The surface this binder covered was mostly loops, with a lysine and exposed backbone groups beside a greasy stretch of tryptophan, tyrosine, methionine and proline. It belonged to a ubiquitin-like domain-containing protein from Morchella.

The target sequence, possibly a single domain of that protein: MTFLTIQIFIKKDCGKTITLDVNPSDSIKTVKAKIQDKEGMVPTHYFRLKFNCKYLDDDKTVEFYQVVKESTLWMVWPLPGDVRGKVDGLGAVSSMA

The starting design, a 63-residue minibinder: SPQDLKNLRRMKRLRRELKRIIDEAKRNPGKASKSNLREMENHYRRMGRRIRDYELYIKLKSQ

Structure prediction before any mutation:
């Protein structure tokens, strides 16, 4: 018997939307594990979840971010080391083409 | 700079780790959805391009 579960949506980078049942007390780490259980092998430390333009910390809970039933979280794959603006400022390479 | 090189090494390590995960998923069909495998492979390619850009940035900054 499951109490206090809410249904939320996860929007994947490829455009697919999946549905998860989560407890508001679940950590974001737990939510990522549920994504892995539903979608199969996916490296949870390479993607992050976003809600209301904020990256969600693994150690915080669903309720901490005020995620409610039928909210959509965005599954994103951030890339470190964005230097596009920095290279343009150096004048060596144009990335605007 | 020492921080730039540390960042580059971390990016390269993460990319190698992702390659191992992709290869494992290919050896075990059904363990990862086709859409997950596609997303991982796309990210792997994107990381490669980002690493090359970062190497260029370090080179230009040192001039």
């Amino acid at each position: 018997m499951t109490f206090l579960t809410i249904q939320i949506f996860i929007k994947k980078d490829c455009g697919k939307t999946i549905t998860l049942d989560v407890n508001p007390s679940d950590s974001i780490k737990t939510v990522k594990a549920k994504i892995q259980d539903k979608e199969g092998m996916v490296p949870t430390h390479y993607f992050r979840l976003k809600f209301n333009c904020k990256y969600l910390d693994d150690d915080k809970t669903v309720e901490f971010y005020q995620v409610v039933k039928e909210s959509t979280l965005w599954m994103v794959w951030p890339l470190p080391g964005d230097v596009r603006g920095k290279v343009d400022g150096l004048g060596a390479v144009s990335s605007m083409a | 700079s020492p921080q730039d090189l540390k960042n580059l090494r971390r990016m390269k390590r993460l990319r190698r780790e992702l390659k191992r995960i992709i290869d494992e998923a290919k050896r075990n069909p059904g363990k990862a959805s086709k859409s997950n495998l596609r997303e991982m492979e796309n990210h792997y390619r994107r990381m490669g391009r980002r690493i090359r850009d970062y190497e260029l940035y370090i080179k230009l900054k040192s001039q």

At the start, the binder's first helix lay against target M41, P43 and Y46, and its connecting loop bonded to the target's backbone. Its second helix ran from target K12 across W77 and L79 to V83 and L90. Every structure and outcome here was computed, not measured. Each trial edited the best design so far.

## Trial 1: E39Y and Y57M

With E39Y and Y57M, predicted affinity fell far below that of the starting design. In the second helix, binder E39 had hydrogen-bonded to the backbone of target D13 and C14, while Y57 rested on target V83 and L90. The variant could not be placed reliably, and neither edit could be blamed alone.

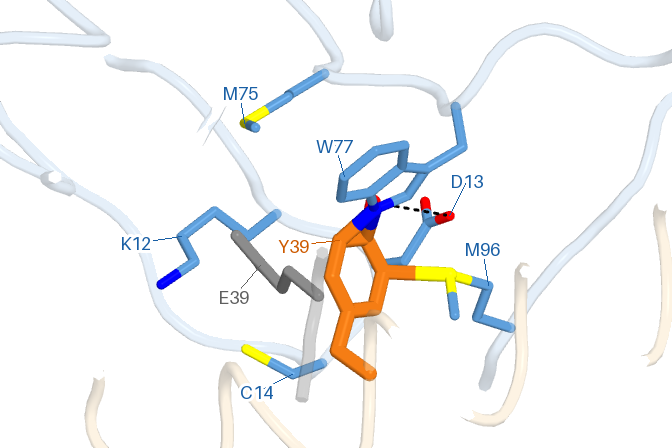
E39Y, with the old side chain in gray, the new one in orange, and target residues including K12, C14 and W77 in blue. Each close-up shows one of several predicted models, with close polar atoms joined by dashes; the text follows the consensus of the predictions, so the two can differ.

## Trial 2: Y57Q

For the Y57Q variant, the modelled strength of binding grew, and the edit was kept. Glutamine gave up the tyrosine's contacts with target V83 and L90, while binder R50 gained a salt bridge to target D82. That pairing may have outweighed the lost packing.

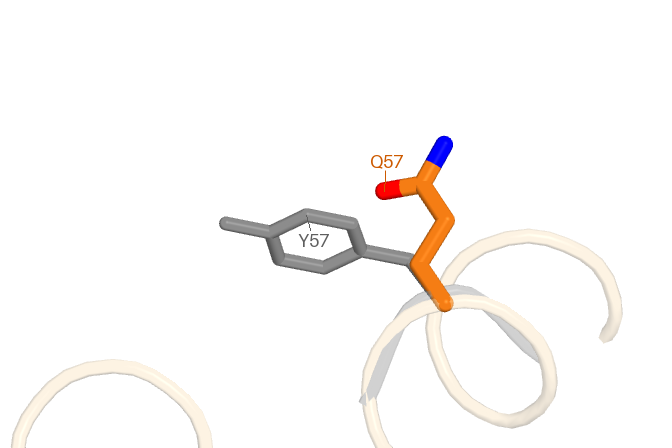
Y57Q, with the old binder laid onto the new pose and no target residue near enough to draw.

## Trial 3: L18V and E39Q

On this prediction, L18V with E39Q made binding much weaker. Binder L18, in the first helix, had leaned on target Y46, and binder E39 had bonded to target D13, C14 and W77. Valine has less reach and glutamine lacks the charge, but with no trustworthy pose, either could have been responsible.

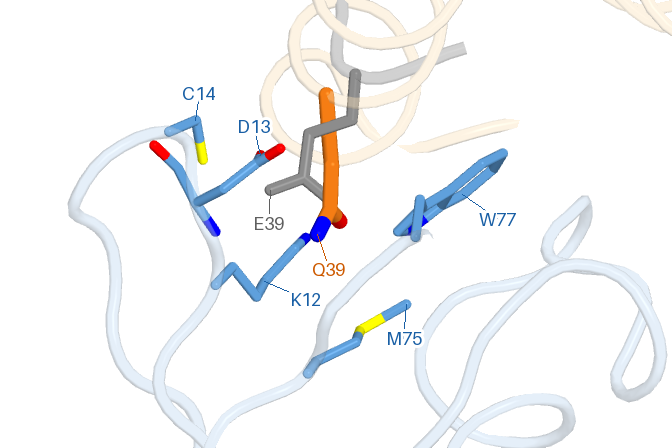
E39Q beside target K12, D13, C14 and W77.

## Trial 4: L14K and R50Y

With L14K and R50Y included, the binder was expected to outbind the best design so far, and both were carried forward. In the first helix, K14 preserved leucine's contacts with target Y46 and also reached target M96, plausibly through its long carbon stem. In the second, Y50 gave up the bridge to target D82 but lay against P80 as well as L79, nonpolar partners that suit a ring. Either edit could have supplied the gain.

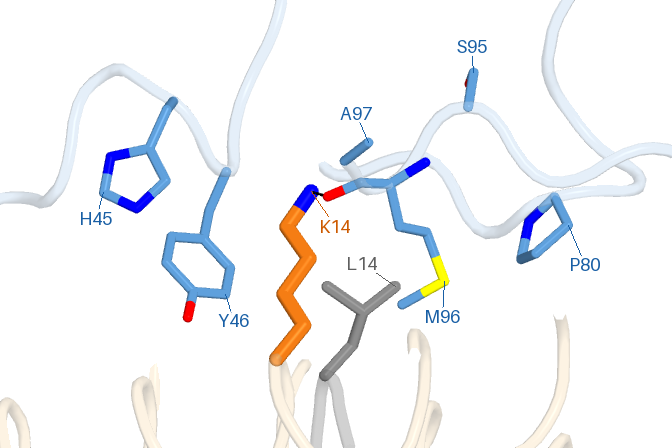
L14K beside target H45, Y46, P80 and M96.

## Trial 5: E39H

There was reason to expect that E39H made binding far weaker. Histidine still touched target K12, D13, C14 and W77, but the glutamate's hydrogen bonds vanished. Binder S33 and N36 also lost bonds to the backbone of the target's own E39. Filling this site was apparently not enough without a group shaped to accept those hydrogen bonds.

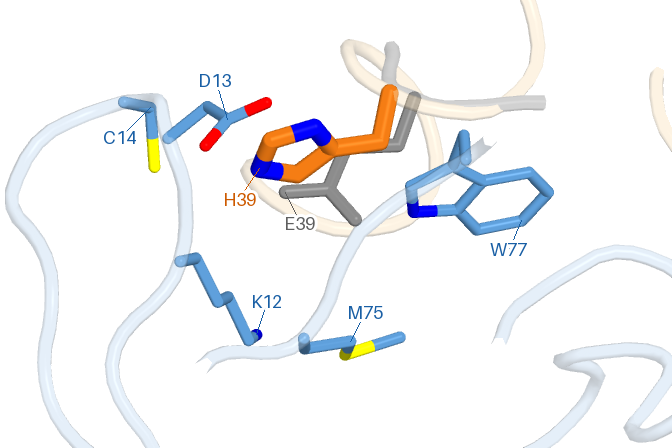
E39H among target K12, D13, C14 and W77.

## Trial 6: R46E

The R46E variant seemed, in the model, to bind far less strongly than the best design so far. Binder R46, in the second helix, had bonded to the backbone of target W77, lain against L79 and formed a salt bridge with D82. No dependable pose emerged, but a shorter, negative side chain would probably lose those bonds and repel the aspartate.

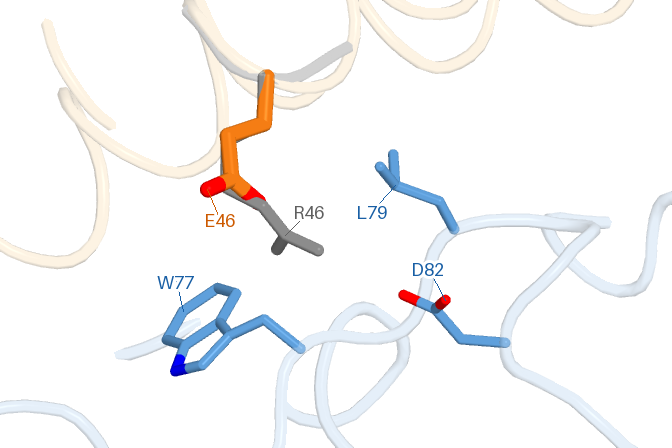
R46E laid onto the earlier design's pose, near target W77, L79 and D82.

## Trial 7: N36S

N36S improved predicted affinity and was kept. Early in the second helix, asparagine had bonded to target K12 and the backbone of target E39, G40 and M41. Serine bonded only to target K12 and E39, and among several nearby changes, binder E39 gained a salt bridge to target K12. The smaller residue may have let its neighbors settle more favorably.

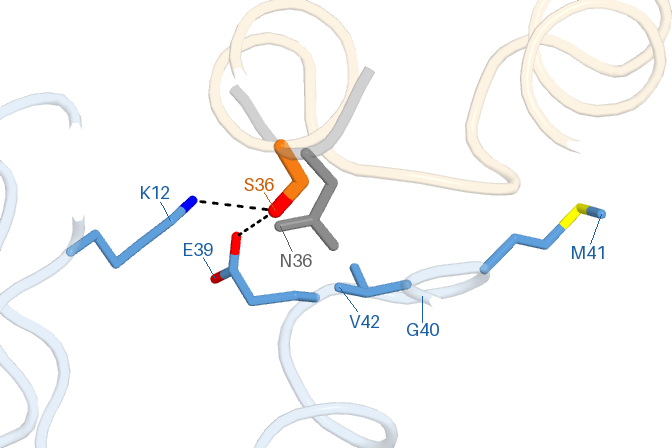
N36S beside target K12, E39, G40 and M41.

## Trial 8: A32Y and E39H

For the variant with A32Y and E39H, computed binding strength shrank sharply. Binder A32, in the loop, had only grazed target E39, G40 and M41, and the new arrangement was too uncertain to read. Histidine had already been costly alone, so the tyrosine's effect remained unknown.

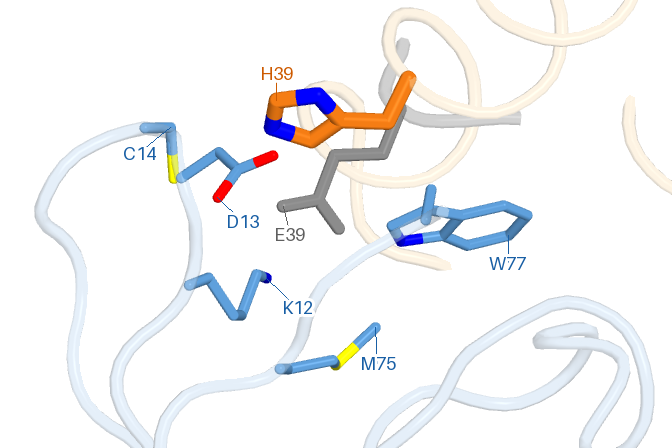
E39H with target K12, D13, C14, M75 and W77.

## Trial 9: K31D and M40P

K31D with M40P was predicted to make binding much weaker. In the loop, binder K31 had paired backbone to backbone with target M41, while binder M40 nestled against target P43 and W77. Proline may have disrupted the second helix and removed that packing, though no reliable structure showed this and the aspartate could have contributed.

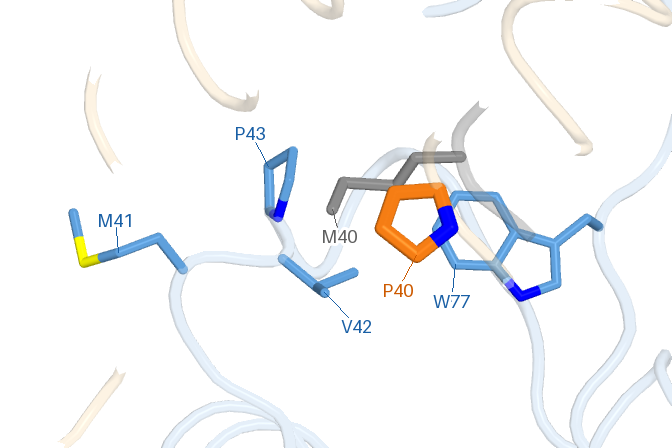
M40P beside target M41, V42, P43 and W77.

## Trial 10: E39P

As long as it carried E39P, the binder was expected to fall well short of the best design so far. Proline touched only target W77, abandoning the salt bridge to K12 and the backbone bonds to D13 and C14. Binder S33 and S36 lost hydrogen bonds too, perhaps because proline distorted the helix.

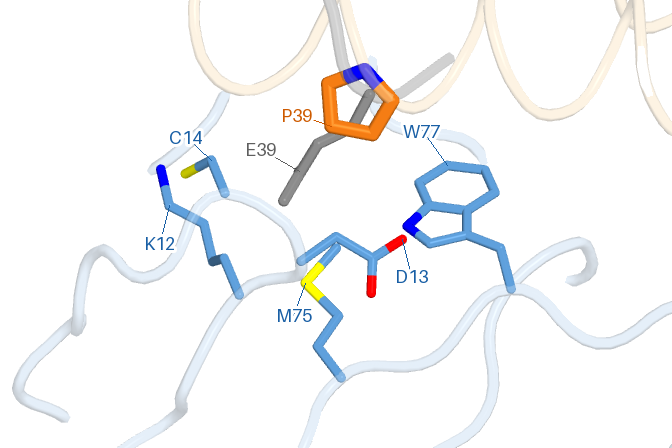
E39P near target K12, D13, C14 and W77.

## Trial 11: E17V and A32V

There were grounds to expect stronger binding from E17V with A32V, and both were adopted. In the first helix, V17 gave up glutamate's hydrogen bonds to target H45 and Y46. In the loop, V32 settled against target M41, which alanine had only brushed. That nonpolar contact was a plausible source of the gain, but neither edit was tested alone.

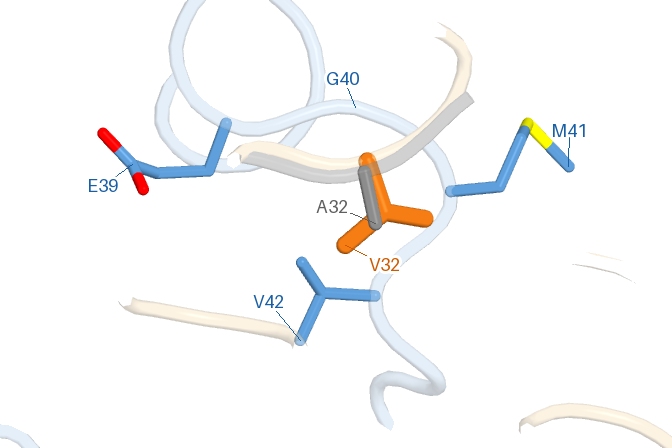
A32V beside target E39, G40, M41 and V42.

## Trial 12: S33N and E39V

The variant with S33N and E39V appeared, by prediction, to bind less strongly. Binder N33 kept the loop's backbone bond to target E39 and added a hydrogen bond to target K12. Binder V39 sat against target D13, C14 and W77 but had no polar group to offer their backbone, which probably cost more than the asparagine could repay.

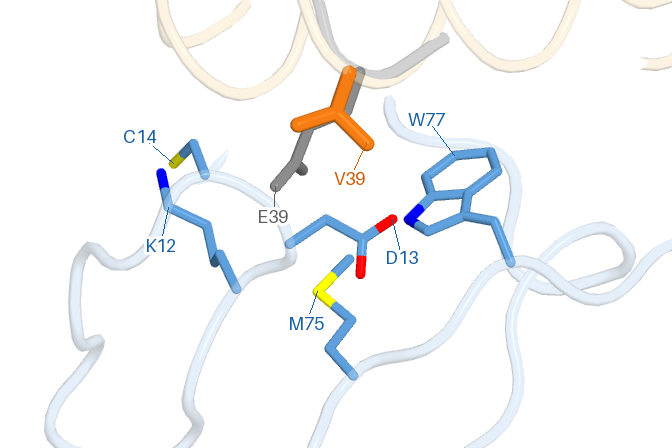
E39V among target K12, D13, C14 and W77.

## Trial 13: N7Q and I51V

With N7Q and I51V, predicted affinity stayed about level, and neither was kept. Binder position 7, in the first helix, went from skimming target V87 and G89 to skimming P80. Position 51, in the second, made no lasting contact either way, so both looked peripheral.

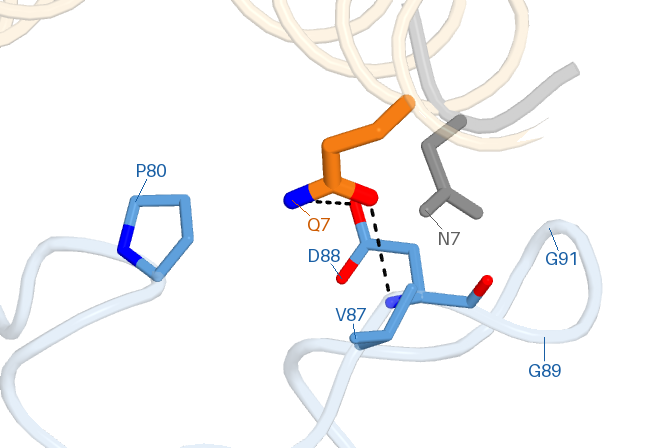
N7Q near target P80, V87 and G89.

## Trial 14: D53N

For D53N, modelled binding strength persisted roughly unchanged, and the edit was left behind. Neither side chain at this second-helix position held on to the target. The pose shifted and binder H43 lost its bond to the backbone of target W77, at no evident cost.

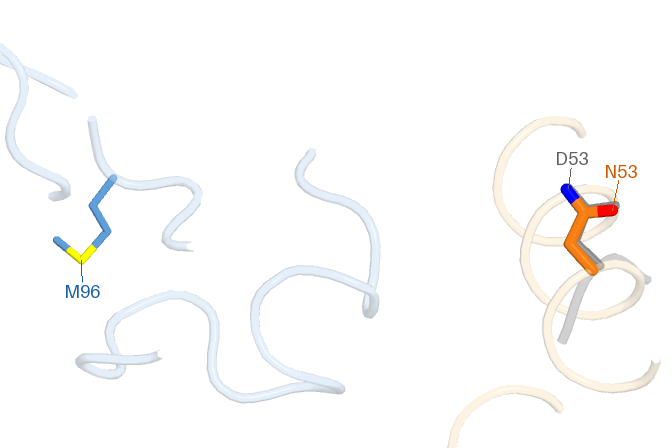
D53N with target M96.

## Trial 15: S35A and Y54R

On this prediction, S35A with Y54R made binding far weaker. Near the start of the second helix, binder S35 had hydrogen-bonded to target K12 and touched K16, whereas alanine merely grazed K12 and C14. Binder position 54 had no consistent contact before or after. The missing hydroxyl was the more visible explanation, although an indirect effect of arginine remained possible.

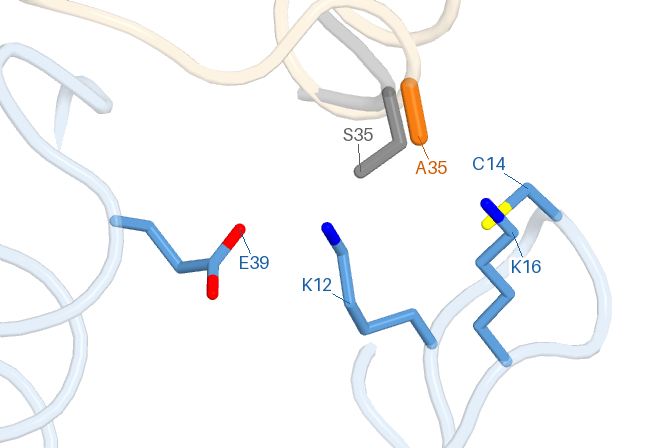
S35A beside target K12, C14, K16 and E39.

## Trial 16: E39Y and M40W

With E39Y and M40W included, the binder was expected to greatly underperform the best design so far. Bulky rings replaced the glutamate that bonded to target D13 and C14 and the methionine that lay on target P43 and W77. Crowding and lost hydrogen bonds were both plausible, but the variant found no convincing placement.

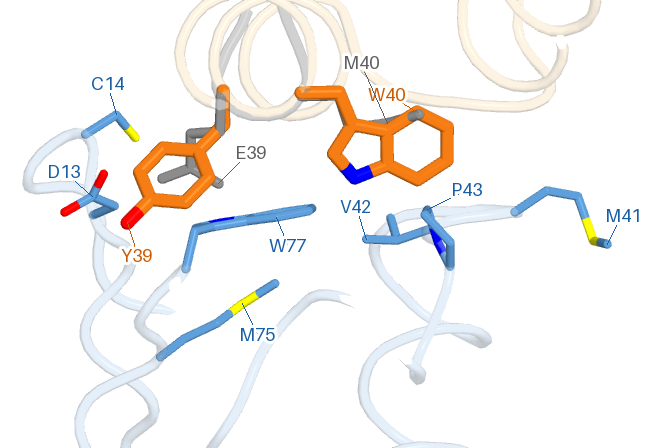
E39Y and M40W laid onto the earlier design's pose, near target D13, C14, P43 and W77.

## What the predictions favored

The overall best design came from trial 11 and carried L14K, E17V, A32V, N36S, R50Y and Y57Q. It was predicted to bind far better than the start, with a confidently modelled interface.

Its sequence: SPQDLKNLRRMKRKRRVLKRIIDEAKRNPGKVSKSSLREMENHYRRMGRYIRDYELQIKLKSQ

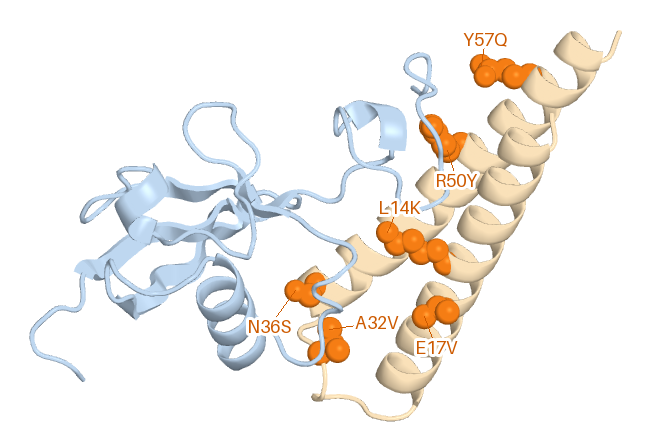
The final complex, with the target in pale blue, the binder in pale orange and side chains that differ from the start as orange spheres.

Most consistently, the predictions favored glutamate at binder position 39, accepting hydrogen bonds from the backbone of target D13 and C14. They also favored arginine at 46, facing target D82, and a small serine at 36, bonding to target K12 and E39. Serine at 35 probably helped hold that same lysine.

Around these polar anchors, the favored design had nonpolar packing, though the evidence came from paired edits. Binder K14 and L18 lay on target Y46, binder M40 on target P43 and W77, and binder Y50 on target L79 and P80. The binder's loop set V32 against target M41, between backbone bonds from K31 and S33.

The predictions argued against replacing binder E39, even with a residue that packed in the same place, and against a negative charge at binder position 46. Proline or bulky rings at 39 and 40, where the second helix crossed target W77, also looked best avoided.